# Substitutions in a minibinder against a phosphotransferase EIIB domain

The starting design is a helical minibinder of 75 residues, set against a phosphotransferase system EIIB component type 2/3 domain-containing protein from Erysipelotrichaceae.

Target sequence: MKTIEIRFVCMGGVHATIFKEKLQSLMKDKERCIIKMCSPQDVIPCDLIVLLPMLAYRKKDLEKFVRKNEYIIPLDHYIYSSLQPDLFLSNLEILVDDILHSALT

Starting design: SERQKELKKELIGIYKEAMRLIKERAEKGNSEEIDKKINKDIEKMFKIQEKLEPDKDSEIAEKLIETIYDGMVIN

Computed backbone of the complex, before any changes:
């Protein structure tokens, strides 16, 4: 079974690292979902992109790395600033479920 | 252009205000009021970033905003 690859596109700072680690720890399906930090220049084809708020303007340039434009998810500034990934988790898991179920068609 | 220079100057001015607030936050401890001001400054920087050319000056905004976010965690 293929692992769902999520790229957390960031600039490698401490705030981003803490957010990504908290998000990873909250996901139900840790064995099937791998979240990896990378810079915008290092993105490779993947299933989902989570894009930091100050990088949101790059969304169009990254669309070639995912199957649907909806699979690039800009983080809300207030969710990111407050380090509350649980407020983002339901949106992410809906898309993960969509990707898993789209393989049946 | 002169408009791009003015936007970048405004961006740097807001960044300096945000960094002063981060120092105050470290000295006085976290407060909702200081955090609101910092988050408002970040929002102003996003609005300026939308008006900047995407290949150079927008990248400067990325780095400045990241420094502000990191400052809220480290301090």
């Amino acid at each position: 079974m293929k692992t769902i690859e999520i790229r957390f596109v960031c600039m490698g700072g401490v705030h981003a690292t803490i957010f990504k680690e908290k998000l990873q720890s909250l996901m139900k399906d840790k064995e099937r979902c791998i979240i990896k930090m990378c810079s915008p220049q290092d993105v490779i084809p993947c299933d989902l992109i989570v894009l930091l708020p100050m990088l949101a303007y790059r969304k169009k340039d990254l669309e070639k790395f995912v199957r649907k434009n909806e699979y690039i998810i800009p983080l809300d500034h207030y969710i990111y600033s407050s380090l509350q990934p649980d407020l983002f988790l339901s949106n992410l898991e809906i898309l993960v479920d969509d990707i898993l179920h789209s393989a049946l068609t | 252009s002169e408009r791009q220079k003015e936007l970048k100057k405004e961006l740097i001015g807001i960044y300096k205000e945000a960094m002063r607030l981060i120092k105050e936050r470290a000295e006085k401890g976290n407060s909702e009021e200081i955090d609101k001001k910092i988050n408002k400054d970040i929002e102003k920087m996003f609005k300026i970033q939308e008006k900047l050319e995407p290949d150079k000056d927008s990248e400067i905004a990325e780095k400045l905003i990241e420094t502000i976010y990191d400052g809220m965690v480290i301090n």

All structures and outcomes here are computational predictions, not laboratory measurements.

The binder's second helix lays N39, I42 and E43 against the patch around target H77 and Y78, while F46 covers target P53, M54 and H77. On its third helix, E59 and E62 form salt bridges with target R58, Y69 sits among target H15, M54, H77, Y80 and S81, and D70 hydrogen-bonds to the backbone of target V14 and H15. Throughout, residues belong to the binder unless marked as the target's.

## N to M at position 39, E to K at 59, Y to M at 69

This mutant comes out far behind the starting design in the prediction. The methionines lose the hydrogen bonds to target H15, H77 and S81, and K59 puts a positive charge beside target R58. The cost of each substitution cannot be separated.

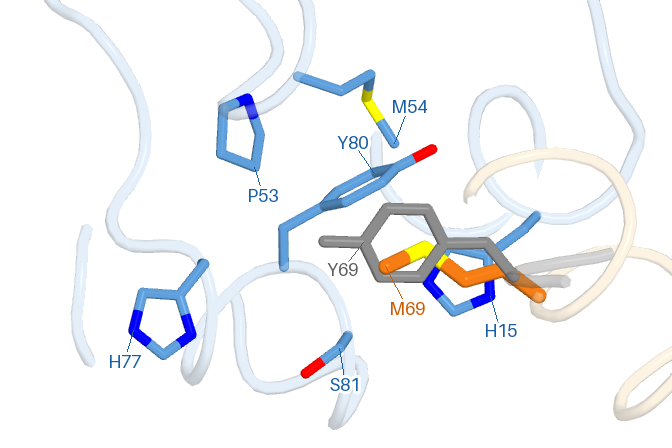
Y to M at position 69 near target H15, M54 and H77, with the old side chain gray, the new one orange and target residues blue. Each close-up shows one of several predicted models, with close polar atoms joined by dashes; the text follows the consensus of the predictions, so the two can differ.

## E to T at position 43, E to D at 59, K to Q at 63

The combination is predicted to be deleterious. T43 still hydrogen-bonds to target Y78 but no longer packs against it, and D59 loses the salt bridge, while Q63 stays on target M11. Shorter reach at 43 and 59 may be responsible.

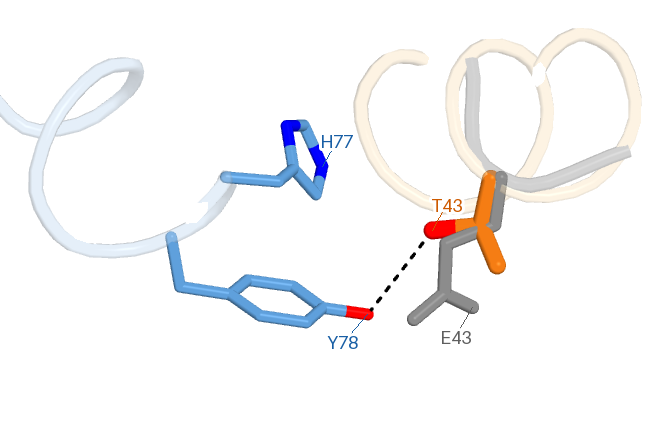
E to T at position 43, with target H77 and Y78.

## E to F at position 43

This substitution is predicted to be deleterious. Phenylalanine cannot supply glutamate's hydrogen bond to target Y78 and finds no lasting contact in exchange. N39 also slips off that tyrosine.

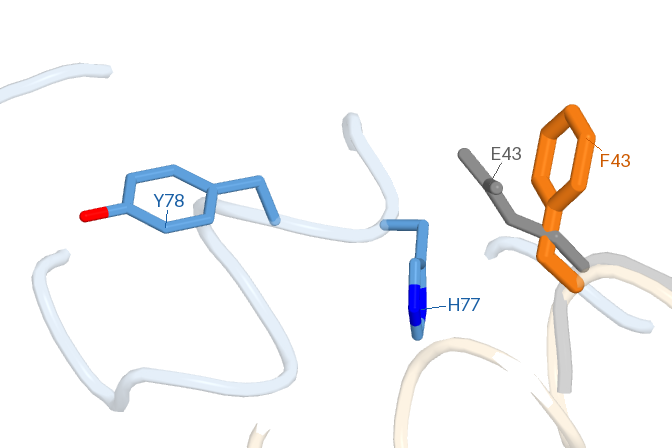
E to F at position 43, beside target H77 and Y78.

## E to V at position 43, F to D at 46, K to V at 63

The mutant falls far behind in the prediction. D46 hydrogen-bonds to target H77 but leaves target P53 and M54, a nonpolar surface that probably suits a charge poorly. V43 trades target Y78 for target H77, and V63 only grazes target M11.

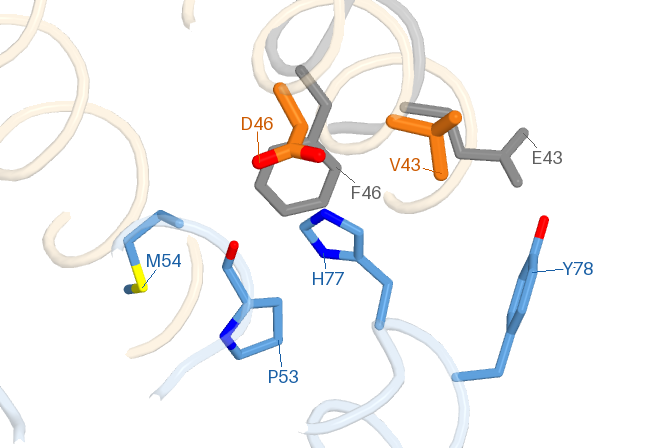
F to D at position 46 and E to V at 43, with target P53, M54, H77 and Y78.

## I to R at position 74

The substitution is predicted to be neutral and is not kept. Either side chain at this loop position merely brushes target V14.

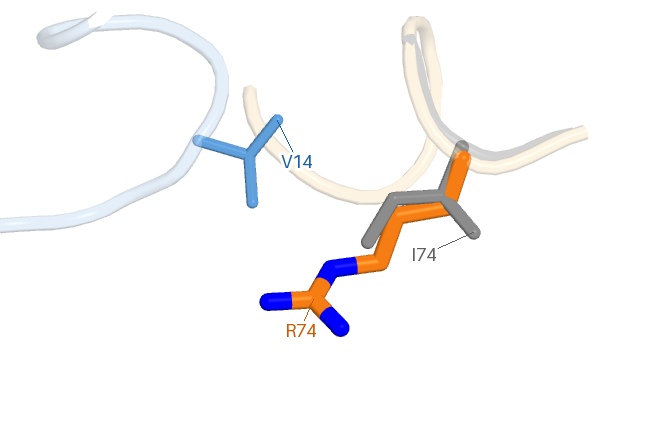
I to R at position 74, near target V14.

## N to D at position 39, D to R at 70, I to V at 74

Together these are predicted to be strongly deleterious, and the binder cannot be placed reliably. One plausible cause is that arginine cannot accept the hydrogen bonds that D70 receives from the target backbone.

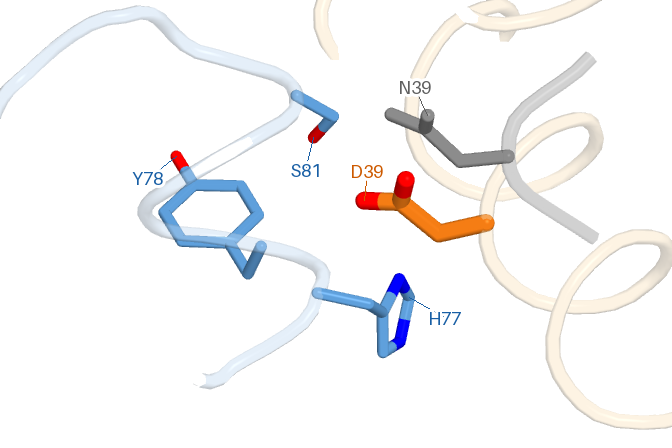
N to D at position 39, with target H77, Y78 and S81.

## Q to L at position 49, K to L at 63, E to S at 66

This mutant comes out ahead in the prediction, and all three substitutions enter the running best. L49 exchanges a hydrogen bond to the backbone of target M54 for packing against that residue, and stays on target Y57. L63 only skims target M11, while S66 retains target M11 but gives up target G13 and M54. Elsewhere, S58 gains a hydrogen bond to target Y57. Nonpolar packing at 49 may help, but no substitution is isolated.

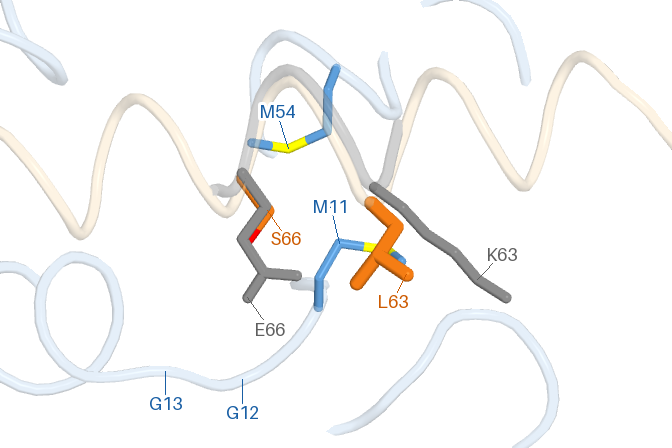
E to S at position 66 and K to L at 63, with target M11, G12, G13 and M54.

## M to Q at position 72

This change is predicted to be strongly deleterious relative to the new running best. Both residues scarcely reach target S81, so the contacts offer no explanation. Methionine may instead support the binder's own fold.

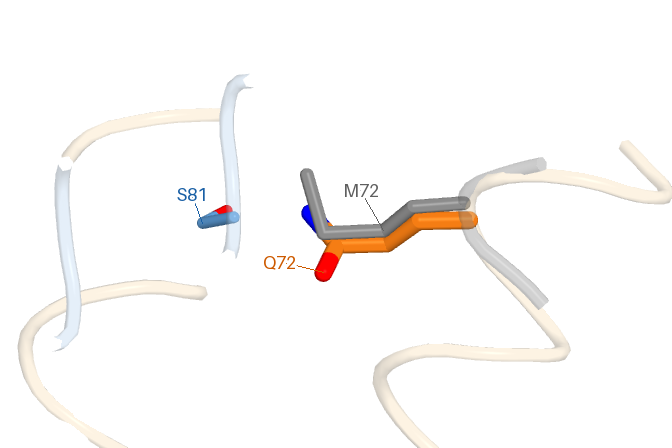
M to Q at position 72, near target S81.

## F to L at position 46

Leucine is predicted to be beneficial and joins the running best. It meets the same target residues, P53, M54 and H77, while E43 loses its packing against target H77. No new contact explains the gain; perhaps the smaller hydrophobic side chain fits more easily.

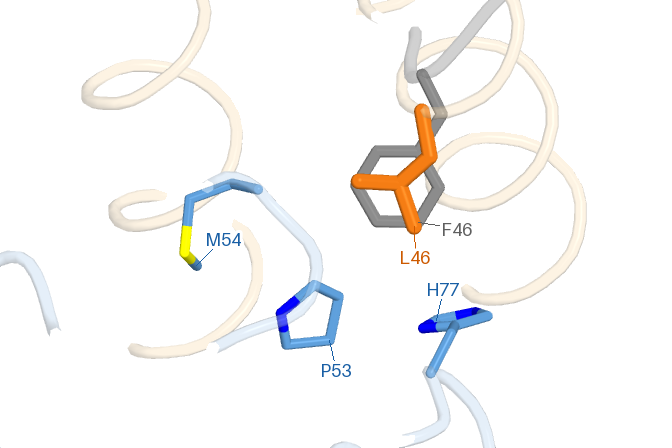
F to L at position 46, against target P53, M54 and H77.

## Y to R at position 69

The mutant comes out far behind in the prediction, with no dependable binding geometry. A flexible, charged side chain probably cannot replace a ring that packs against target M54 and Y80 and hydrogen-bonds to target H77.

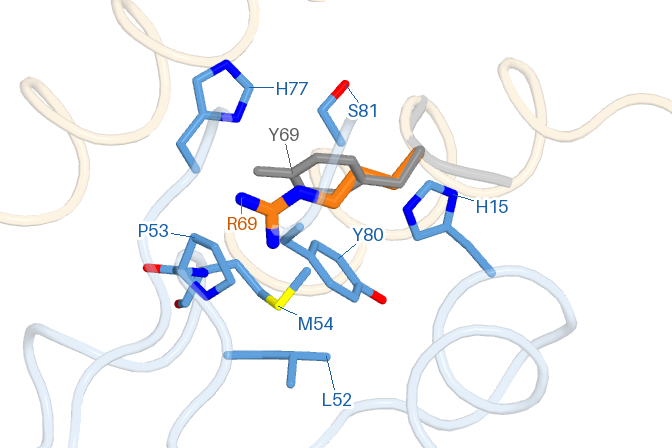
Y to R at position 69, overlaid on the earlier pose near target H15, M54, H77 and Y80.

## D to F at position 70

This substitution is predicted to be strongly deleterious, leaving the binder's placement uncertain. Phenylalanine's side chain offers no acceptor to the backbone of target V14 and H15, suggesting that those hydrogen bonds anchor the helix.

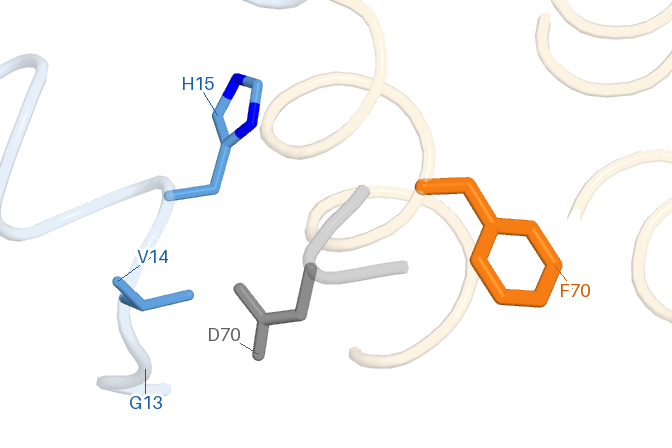
D to F at position 70, overlaid on the earlier pose with target G13, V14 and H15.

## E to V at position 43, E to N at 62, L to F at 63

The combination comes out behind in the prediction. N62 gains a hydrogen bond to the backbone of target M54 but loses its links to target Y57 and R58. V43 touches target Y78 without hydrogen bonding, and F63 leaves target M11. The losses apparently outweigh the gain.

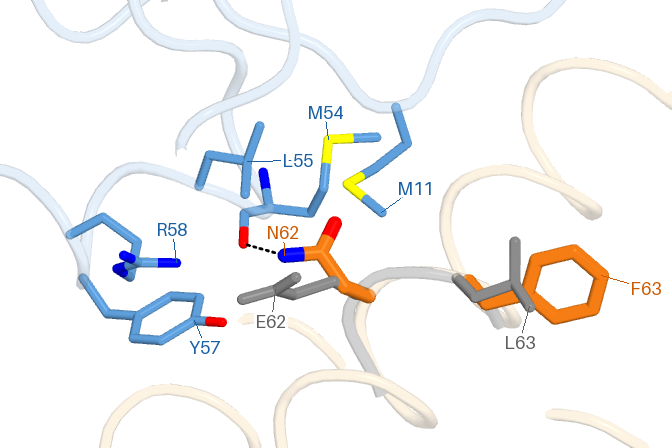
E to N at position 62 and L to F at 63, with target M11, M54, L55, Y57 and R58.

## S to A at position 58

Alanine is predicted to be neutral, so serine stays. Packing against target Y57 survives without the hydrogen bond, which therefore seems to contribute little.

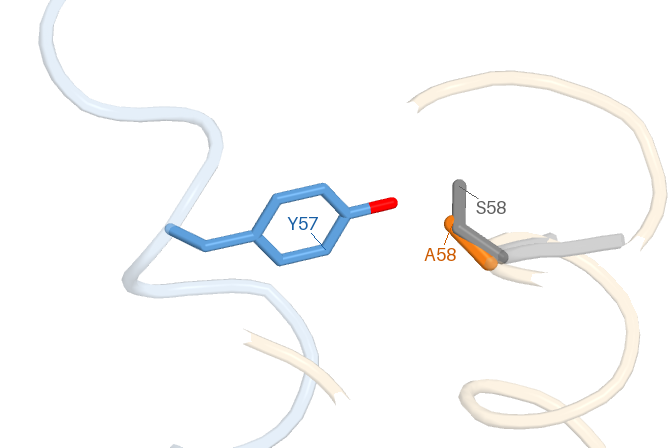
S to A at position 58, beside target Y57.

## E to D at position 43, E to K at 59, L to H at 63

This mutant comes out level in the prediction and is not carried forward. D43 largely withdraws from target Y78, K59 faces the like charge of target R58, and H63 remains on target M11. The salt bridge from 59 thus appears dispensable, although the substitutions could offset one another.

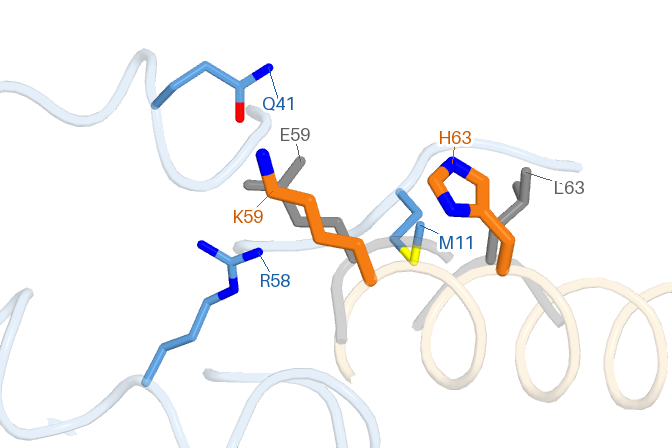
E to K at position 59 and L to H at 63, with target M11, Q41 and R58.

## Y to L at position 69

Leucine here is predicted to be deleterious. It still packs against target H15, Y80 and S81, but loses target M54, target H77 and this position's hydrogen bonds. A new salt bridge from D55 to target R58 apparently does not compensate.

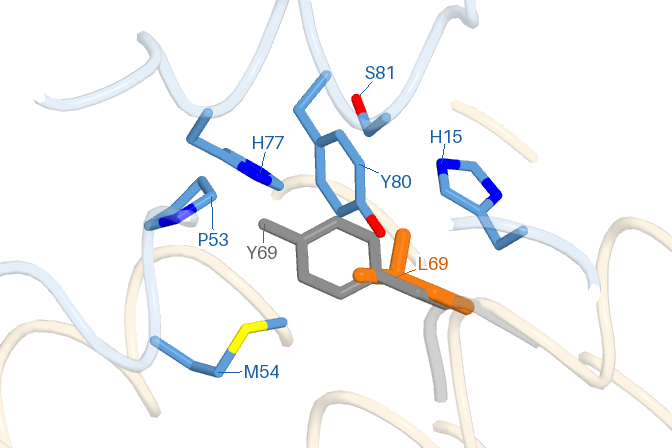
Y to L at position 69, among target H15, M54, H77, Y80 and S81.

## D to E at position 70

The substitution is predicted to be neutral, and aspartate is retained. Glutamate preserves the hydrogen bonds to the backbone of target V14 and H15 and adds packing against the valine, suggesting that the carboxylate matters more than its reach.

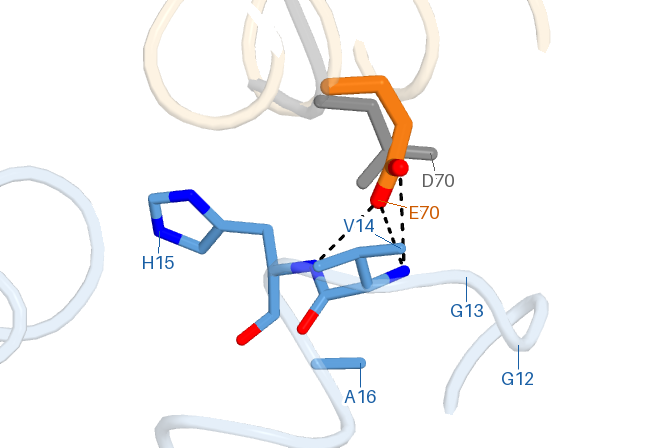
D to E at position 70, with target G13, V14 and H15.

## N to V at position 39, E to L at 59, Y to Q at 69

This set is predicted to be strongly deleterious and yields no trustworthy arrangement of the complex. It removes the amide of N39, the charge of E59 and the ring of Y69. The single substitutions at 69 make the ring's loss a likely contributor.

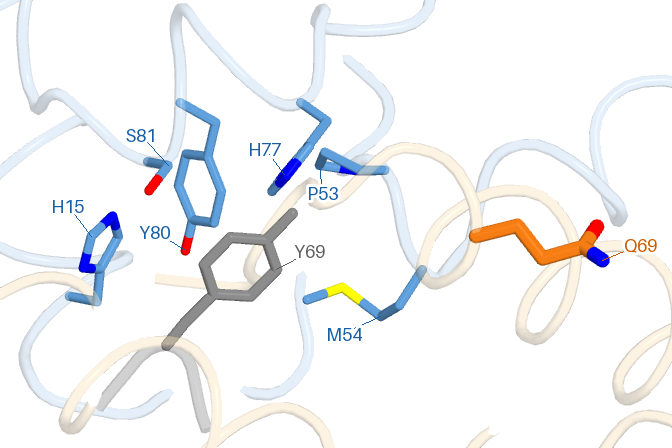
Y to Q at position 69, overlaid on the earlier pose near target H15, M54 and H77.

## E to K at position 50

The charge reversal is predicted to be neutral and is not adopted. E50 hardly meets target Y57 and K50 makes no persistent contact, as expected of a peripheral position.

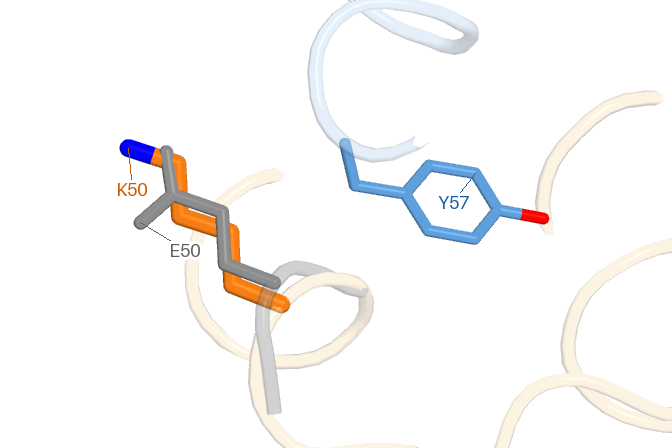
E to K at position 50, near target Y57.

## The resulting design and the target's preferences

The overall best carries Q to L at position 49, K to L at 63, E to S at 66 and F to L at 46. It comes out far ahead of the start in the prediction, with a confidently modelled interface.

Final design: SERQKELKKELIGIYKEAMRLIKERAEKGNSEEIDKKINKDIEKMLKILEKLEPDKDSEIAELLISTIYDGMVIN

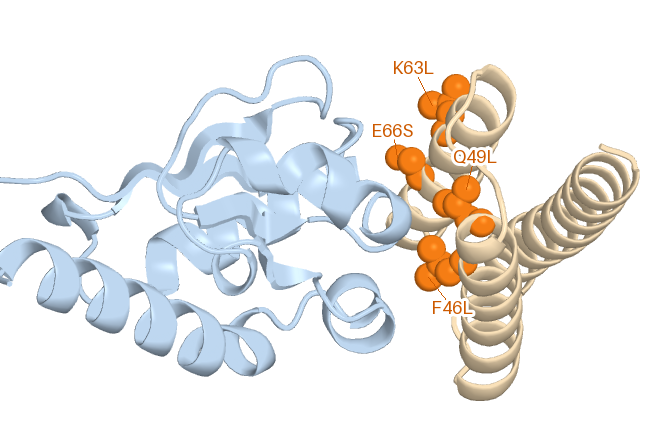
The final complex, with the target pale blue, the binder pale orange and side chains that differ from the start as orange spheres.

The predictions favor two anchors on the third helix: tyrosine at 69, combining packing with hydrogen bonding near target H15 and H77, and a carboxylate at 70, facing the backbone of target V14 and H15. Around target M54 they favor nonpolar side chains, with leucine preferred to phenylalanine at 46. L49, L63 and S66 are supported only as a group.

They also favor keeping M72, E43 beside target Y78 and, on the weaker evidence of combined mutants, N39 and E62. Positions 50, 58, 74 and probably 59 tolerate some change. The choices to avoid are replacing the ring at 69, removing the acid at 70, glutamine at 72, phenylalanine at 43 and, less certainly, a negative charge at 46.